# Recognition of the NrdR repressor by a minibinder

The target, the transcriptional repressor NrdR from Cyanobacteriota: MRCPVCHHLENRVLESRSAESGQSVRRRRECLKCTHRFTTYERIEFAPIVVIKQGGERESFDRAKLLREVIRSCDRRNVLDSEIEGLVSGVEADLQQRTHREIESREISELVLQRLRSLSEVAYIRYASIYCDFENVEGFVETLGRLRSDSTDLPSEPTAVGELSSVETESAEPSLSLLTDR

The starting design, a minibinder of 64 residues: GGPDYVVADIYRDENGHLRIKVIESYDPDFEGDPEVYDYNLFEITEEEWEELYRKLMAWKRRRQ

Predicted structure:
């Protein structure tokens, strides 16, 4: 840790204490060369999360982007802003706890759908319309039956094919294949 | 009652949005007045969703 006055690298810790409800450690330090005293904070740094898109393209996980996608899918009159924030934070926390830092975009979408199911059926349908590939109405209706018949045992049917969302994502606005949406 | 025939199809439009089309007829021999409903699932409202859900359940029942 460089001294902010003389740039010497060596210092001693005079005092340490927990800060920010245990999220950081505050340390009072003294430079061993010029005796200037200064304060540092130490926090855990997580490795970046890399999202692997359908085409193999890689990008960093962007919480703000996910938040915008979820907001667009939720009817804000029927889902509280705090619930949307909690959903996005929960997905982010799940991803941050993983030892493997490369995650397929489809997996993130499935985490979002699991949480949307309990918040808003319409939001679930809106979001699934991007990430699931339904070949026919029978498949779609089977998904609906499971949605409203509840939670007893939702089979993990592999209904997602996440191509649209691919997420180009370049923006909250869907990528090129949805461009006339503008 | 309800309509005599319900036909439903799911497809993606030229913008990539997933859509469901429902065609209802009260008499297939009277081709004159089918009702056509076409829903954009990404932009669907809660009211439209309840409407579509009822139509799809009627469609499912006729196939069983």
């Amino acid at each position: 840790m460089r001294c902010p006055v003389c740039h010497h690298l060596e210092n001693r810790v005079l005092e340490s204490r927990s800060a920010e409800s245990g999220q950081s450690v505050r340390r009072r330090r003294e430079c061993l060369k010029c005796t200037h005293r200064f304060t540092t904070y130490e926090r855990i740094e997580f490795a970046p999360i890399v999202v692997i898109k359908q085409g193999g393209e890689r990008e960093s996980f962007d919480r703000a982007k996910l938040l915008r996608e979820v907001i667009r899918s939720c009817d804000r009159r029927n889902v509280l802003d705090s619930e949307i924030e909690g959903l996005v934070s929960g997905v982010e926390a799940d991803l941050q706890q993983r030892t493997h830092r490369e995650i397929e975009s489809r997996e993130i979408s499935e985490l979002v759908l699991q949480r949307l199911r309990s918040l808003s059926e319409v939001a679930y349908i809106r979001y699934a319309s991007i990430y699931c590939d339904f070949e026919n109405v029978e498949g779609f209706v089977e998904t609906l039956g499971r949605l409203r018949s509840d939670s007893t045992d939702l089979p993990s049917e592999p209904t997602a094919v996440g191509e649209l969302s691919s997420v180009e994502t370049e923006s909250a606005e869907p990528s090129l294949s949805l461009l006339t949406d503008r | 009652g309800g309509p005599d025939y319900v036909v439903a199809d799911i497809y993606r439009d030229e913008n990539g949005h997933l859509r469901i089309k429902v065609i209802e007829s009260y008499d297939p021999d009277f081709e004159g007045d089918p009702e056509v409903y076409d829903y954009n699932l990404f932009e669907i409202t809660e009211e439209e969703w309840e409407e579509l859900y009822r139509k799809l359940m009627a469609w499912k029942r006729r196939r069983q």

The site lay mainly on helical parts of the target. Its nonpolar residues included Val122, Ile125, Ile130, Val137, Phe140, Val141 and Leu144, with Phe134 in a connecting loop. Among and around them stood the charged Arg72, Glu121, Arg126, Glu138 and Arg148. The binder met this surface with two strands, a loop and a helix.

All structures and changes in binding described here came from computation, not experiment. Each candidate was made from the parent, the best design up to that point, and compared with it.

## The strands and neighboring loops

The replacement p.Ile10Asp brought a predicted loss. On the binder's first strand, Ile10 had rested against the target's Phe134, Asn136, Val137 and Phe140. In a shifted pose, aspartate stayed beside Asn136 and Val137 and hydrogen-bonded to the Val137 backbone, but left both phenylalanines. The new bond probably could not repay the loss of nonpolar contact and the cost of stripping water from a carboxylate.

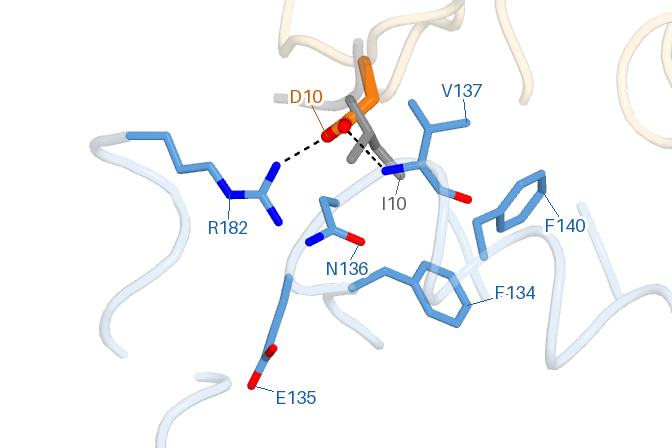
The p.Ile10Asp replacement near target Phe134, Asn136, Val137 and Phe140, with the old side chain gray, the new one orange and target residues blue. Throughout, dashed lines are the polar contacts of just the one model drawn; the discussion ignores those that don't recur across predictions.

With p.Asn15Asp, the score was essentially unchanged. Asn15, in a binder loop, had only grazed the target's Asp181, and aspartate found no lasting partner as the binder moved. So peripheral a position apparently had little to lose, and the parent was kept.

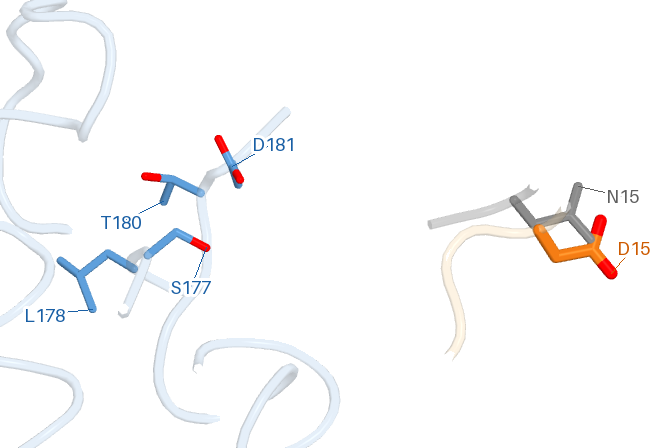
The p.Asn15Asp replacement near target Ser177, Leu178, Thr180 and Asp181.

The candidate combining p.Arg12Ile and p.Leu41Ile was inferior by the score. Arg12, on the first strand, had donated hydrogen bonds to the target backbone at Ser129 and Cys132; isoleucine could not, and merely brushed Arg182. In the binder's loop, Leu41 had lain against Ile125 and Phe140, whereas Ile41 kept Ile125 and made a backbone hydrogen bond to Arg126. The binder shifted, and its Trp49 also left Phe140. Either the missing arginine bonds or the poorer coverage of Phe140 could have been responsible.

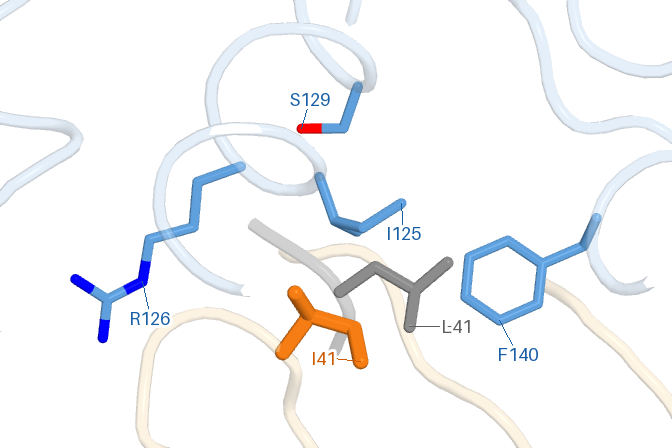
The p.Leu41Ile replacement among target Ile125, Arg126, Ser129 and Phe140.

## The binder's loop and helix

Together, p.Leu41Trp and p.Glu46Arg produced a large predicted loss. No reliable arrangement of the complex emerged, so new contacts could not be assigned. Tryptophan may have been too bulky for leucine's place against Ile125 and Phe140. On the binder's helix, Glu46 had touched Val122 and hydrogen-bonded to Asn78 while lying near the like-charged Asp75. Arginine might in principle have suited Asp75, but its own effect could not be separated.

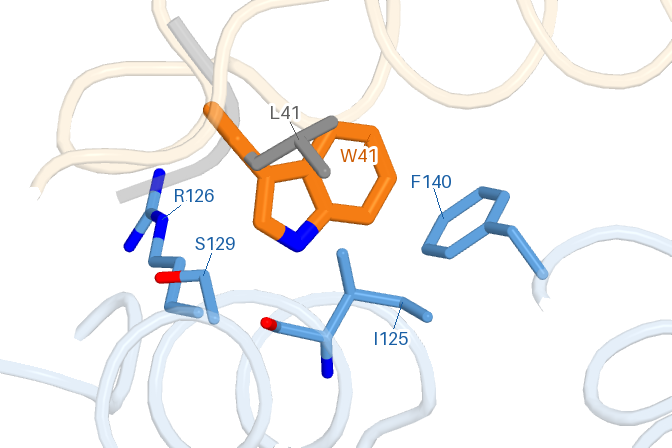
The p.Leu41Trp replacement, laid onto the parent's pose, beside target Ile125, Arg126, Ser129 and Phe140.

The replacement p.Tyr53Glu was expected neither to help nor to hurt. The helical Tyr53 had leaned on the target's Leu144 and Arg148. Glutamate formed a salt bridge with Arg148 instead, but came near the negative Glu121. As the pose changed, the binder's Glu50 lost both its own bridge to Arg148 and its proximity to Glu121, and Lys60 left Val141. One glutamate seemed largely to have taken over from another.

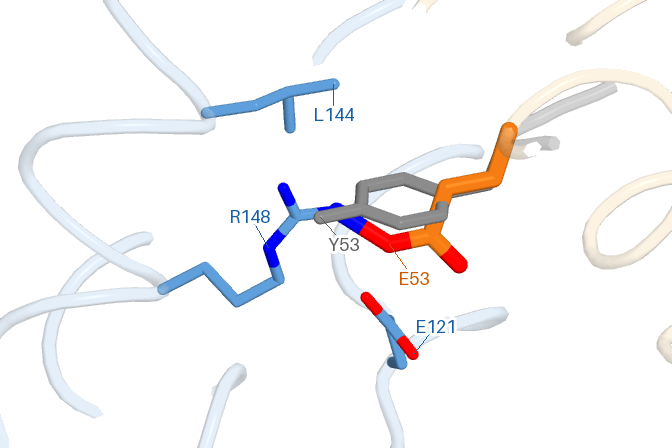
The p.Tyr53Glu replacement near target Glu121, Leu144 and Arg148.

A predicted loss followed from p.Asp9Glu with p.Ile44Arg. Strand position 9 skimmed the target's Val137 with either acid. In the loop, Ile44 had made a backbone hydrogen bond to Arg126, whereas Arg44 hardly reached that residue, although the binder's Phe42 moved against it. Repulsion between the arginines may have displaced the loop, but neither replacement was tested alone.

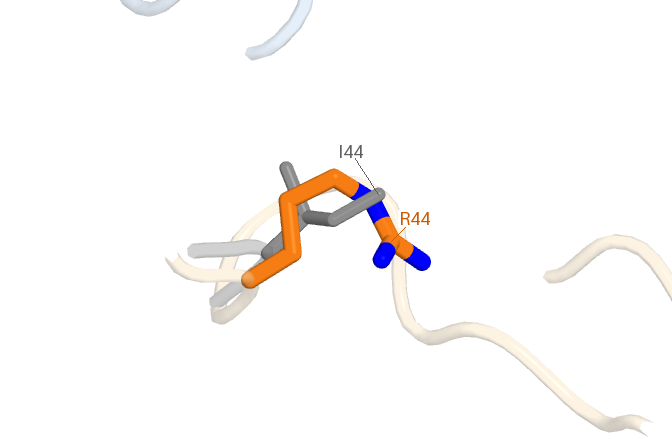
The p.Ile44Arg replacement, with the old binder laid onto the new pose and no target residue near enough to be drawn.

The candidate carrying p.Arg63Lys scored level with the parent. Arg63, at the far end of the helix, had formed a salt bridge with the target's Glu138; in the shifted complex, lysine had no persistent contact. The bridge evidently added little, as is common for ion pairs exposed to water.

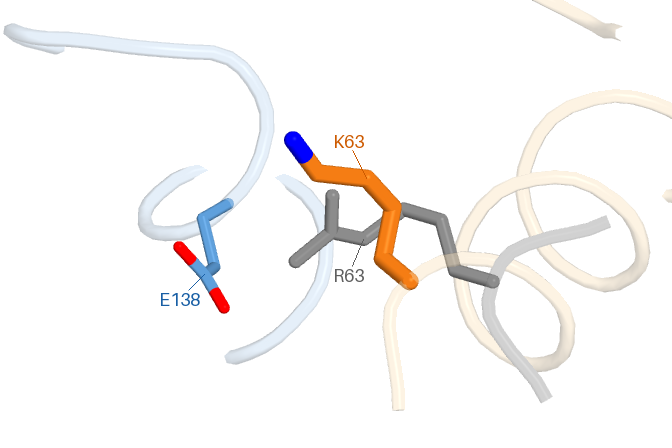
The p.Arg63Lys replacement and target Glu138.

Combining p.Glu46Leu and p.Trp49Phe left predicted binding about where it was. Leu46 retained Val122, shedding both the hydrogen bond to Asn78 and the unfavorable approach to Asp75. Further along the helix, Trp49 had hydrogen-bonded to Glu121 and pressed against Glu121, Val122, Ile125, Phe140 and Leu144. With the binder repositioned, phenylalanine lost that bond, Val122 and Phe140, but reached Arg148. These changes may have offset one another, and neither replacement was carried forward.

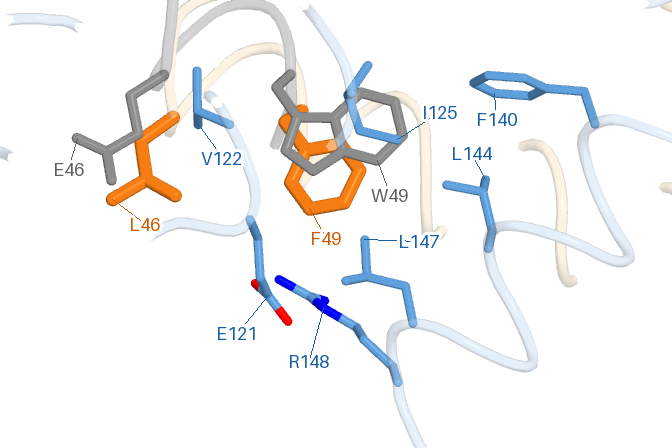
The p.Trp49Phe and p.Glu46Leu replacements near target Glu121, Val122, Ile125, Phe140, Leu144 and Arg148.

## The surface around Val137 and Phe140

On its own, p.Leu41Glu was expected to hurt greatly. The complex could no longer be modelled with confidence. Leucine's place against the target's Ile125 and Phe140 offered a carboxylate little to replace its surrounding water. Along with the isoleucine and tryptophan candidates, both of which carried another replacement, this suggested a need for nonpolar character and perhaps for leucine's particular shape.

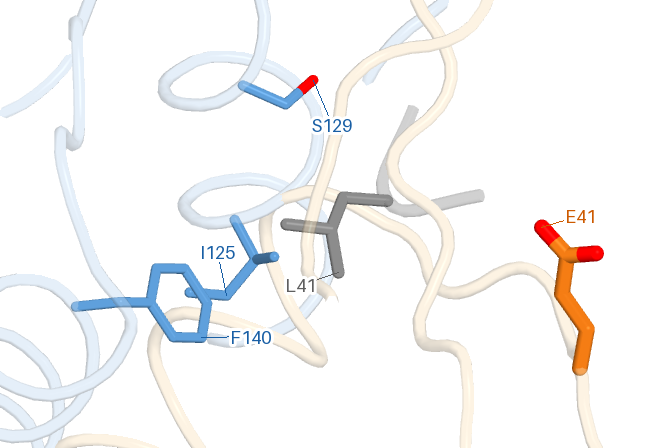
The p.Leu41Glu replacement, laid onto the parent's pose, beside target Ile125, Ser129 and Phe140.

The p.Met57Ser candidate was inferior by the score. Met57, on the helix, had made only glancing contact with the target's Val141, and serine made none that lasted. The binder shifted, however, parting its Ile10 from Phe134 and its Trp49 from Phe140. The local contact hardly explained the result; methionine may have helped seat the helix, or serine, a poorer helix former, may have loosened it.

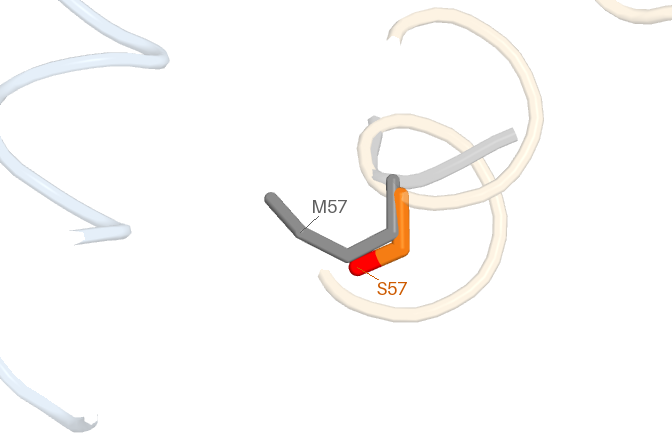
The p.Met57Ser replacement, with the old binder laid onto the new pose and no target residue within drawing distance.

No appreciable predicted change came from p.Asp9Ile. Like aspartate, isoleucine only skimmed the target's Val137, adding faint contacts with Thr169 and Glu170 in an altered pose. A nonpolar side chain apparently gained nothing at a strand position so little engaged.

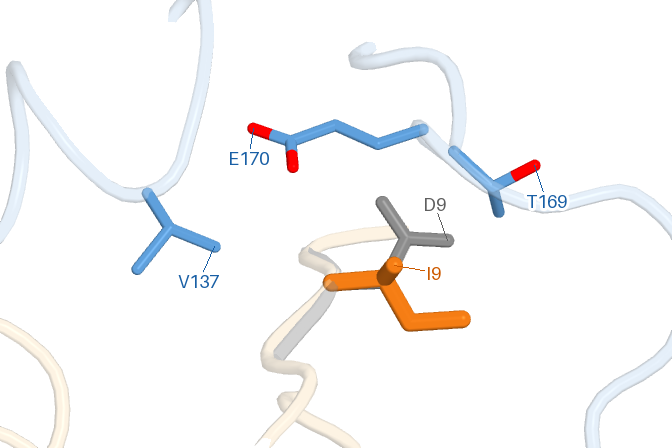
The p.Asp9Ile replacement near target Val137, Thr169 and Glu170, with the old binder laid onto the new pose.

The pair p.Leu18Ile and p.Ile20Glu gave a large predicted loss. On the second strand, Leu18 had met the target's Ser129 and Phe134, and Ile20 had met Phe140. The candidate yielded no dependable pose. A charge placed against Phe140 was a plausible cause, echoing glutamate at position 41, although the altered branching at position 18 could also have contributed.

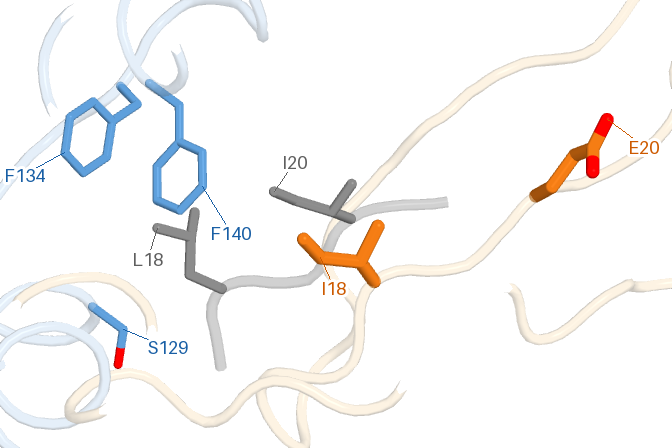
The p.Ile20Glu and p.Leu18Ile replacements, laid onto the parent's pose, near target Ser129, Phe134 and Phe140.

## The loop–helix junction and the first strand

The pair p.Glu43Gln and p.Trp49Leu gave a predicted gain. Loop position 43 only brushed the target's Arg126, before and after. Leu49 gave up tryptophan's hydrogen bond to Glu121 and its contact with Phe140, but still fitted against Glu121, Val122, Ile125 and Leu144. As the binder resettled, its Leu52 reached Phe140 and its Phe42 made a backbone hydrogen bond to Ser129, while Ile10 left Phe140 and Trp59 and Lys60 left Val141.

A compact aliphatic side chain may have let the helix sit more comfortably, in a way that phenylalanine, tried alongside Leu46, had not. The credit nevertheless belonged to the pair, and both replacements entered the new parent.

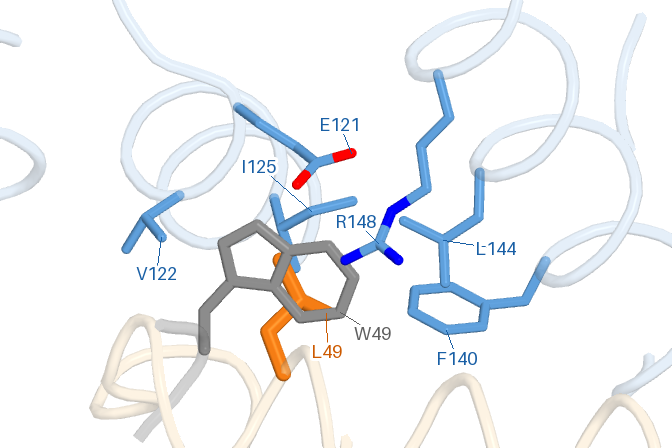
The p.Trp49Leu replacement among target Glu121, Val122, Ile125, Phe140, Leu144 and Arg148.

On that parent, p.Phe42Glu was superior by the score. Phe42 had rested on the target's Ile130, with its backbone bonded to Ser129. Glutamate lay against both residues without that bond. The pose shifted, the binder's Arg12 lost its bonds to the Ser129 and Cys132 backbone, and Leu41 left Ile125. These contacts did not explain the gain. An acid may have suited the neighborhood of the target's Arg72 and Arg126, though no salt bridge to either appeared. This candidate became the parent.

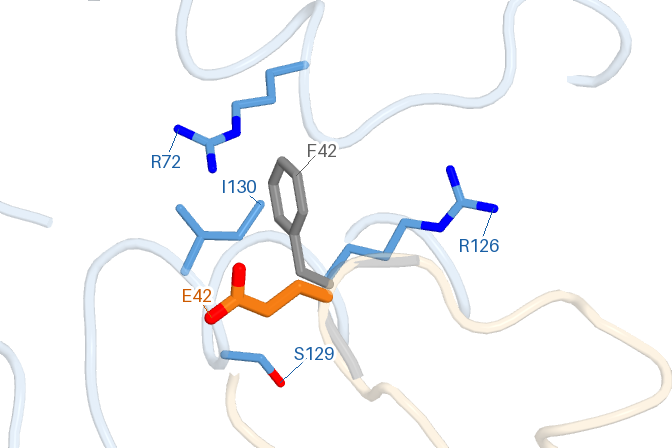
The p.Phe42Glu replacement near target Arg72, Arg126, Ser129 and Ile130.

The replacement p.Ala8Gln was expected to hurt. On the first strand, the methyl group of Ala8 had sat against the target's Val137, whereas glutamine held no stable contact. The binder's Val7 now met Val137, and Asp9 touched Asn136 and hydrogen-bonded to the Val137 backbone. These additions apparently did not make up for the close fit of a small nonpolar residue, and the parent stood.

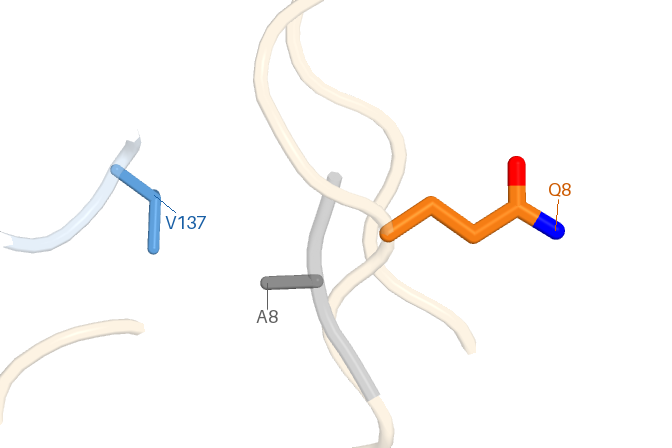
The p.Ala8Gln replacement and target Val137.

With p.Ile10Leu, predicted binding stayed about the same. Leucine kept isoleucine's contacts with the target's Phe134 and Asn136 but not with Val137. Set beside the earlier aspartate result, this suggested that nonpolar contact with Phe134 mattered more than exact branching. Isoleucine was retained.

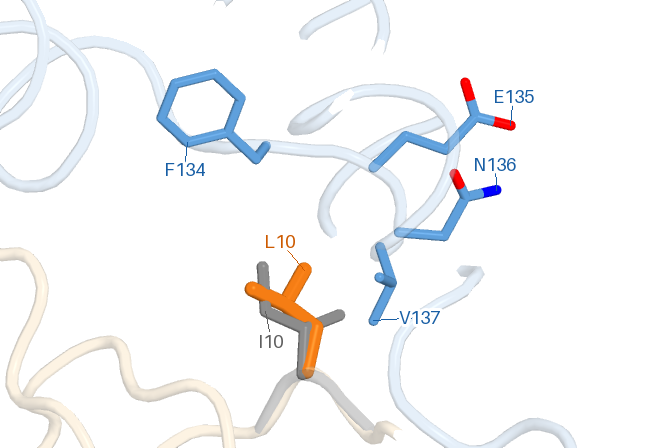
The p.Ile10Leu replacement near target Phe134, Glu135, Asn136 and Val137, with the old binder laid onto the new pose.

## The interface as a whole

The best design overall carried p.Phe42Glu, p.Glu43Gln and p.Trp49Leu: GGPDYVVADIYRDENGHLRIKVIESYDPDFEGDPEVYDYNLEQITEEELEELYRKLMAWKRRRQ

It was far superior to the starting design by the score, and its interface was modelled with confidence. Salt bridges joined the binder's Arg12 to the target's Asp133, despite the nearby Arg182, and the binder's Glu50 to the target's Arg148.

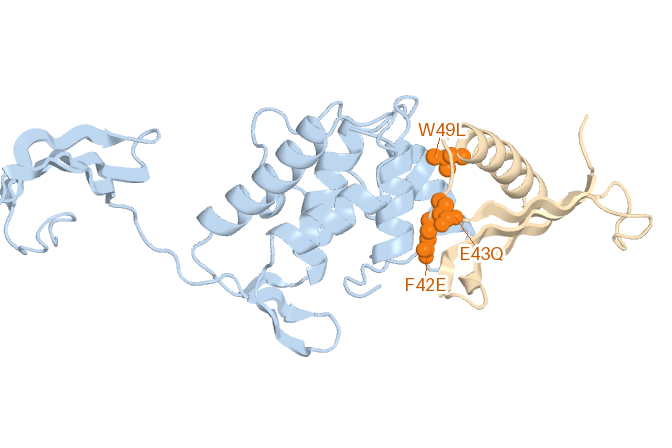
The final complex, with the target pale blue, the binder pale orange and side chains that differ from the start shown as orange spheres.

The predictions favored a binder that covered the target's nonpolar surface with small or medium aliphatic side chains. Binder residues Ile20, Leu41, Leu52 and Leu56 surrounded Phe140, Ile10 and Leu18 covered Phe134, and Ala8 fitted against Val137. Leu49, gained together with Gln43, lay among Val122, Ile125 and Leu144, while Met57 met Val141. Toward the rim, the predictions preferred glutamate at position 42 and tolerated the single replacements tried at 9, 15, 53 and 63.

They disfavored acids at positions 10 and 41, glutamine at 8 and serine at 57. Paired replacements also cast suspicion on an acid at 20, bulk or altered branching at 41, removal of Arg12, and arginine at 44, whose backbone bonded to Arg126 in the best design. New hydrogen bonds and salt bridges were not in themselves enough for a predicted gain, especially when they came at the expense of nonpolar contact.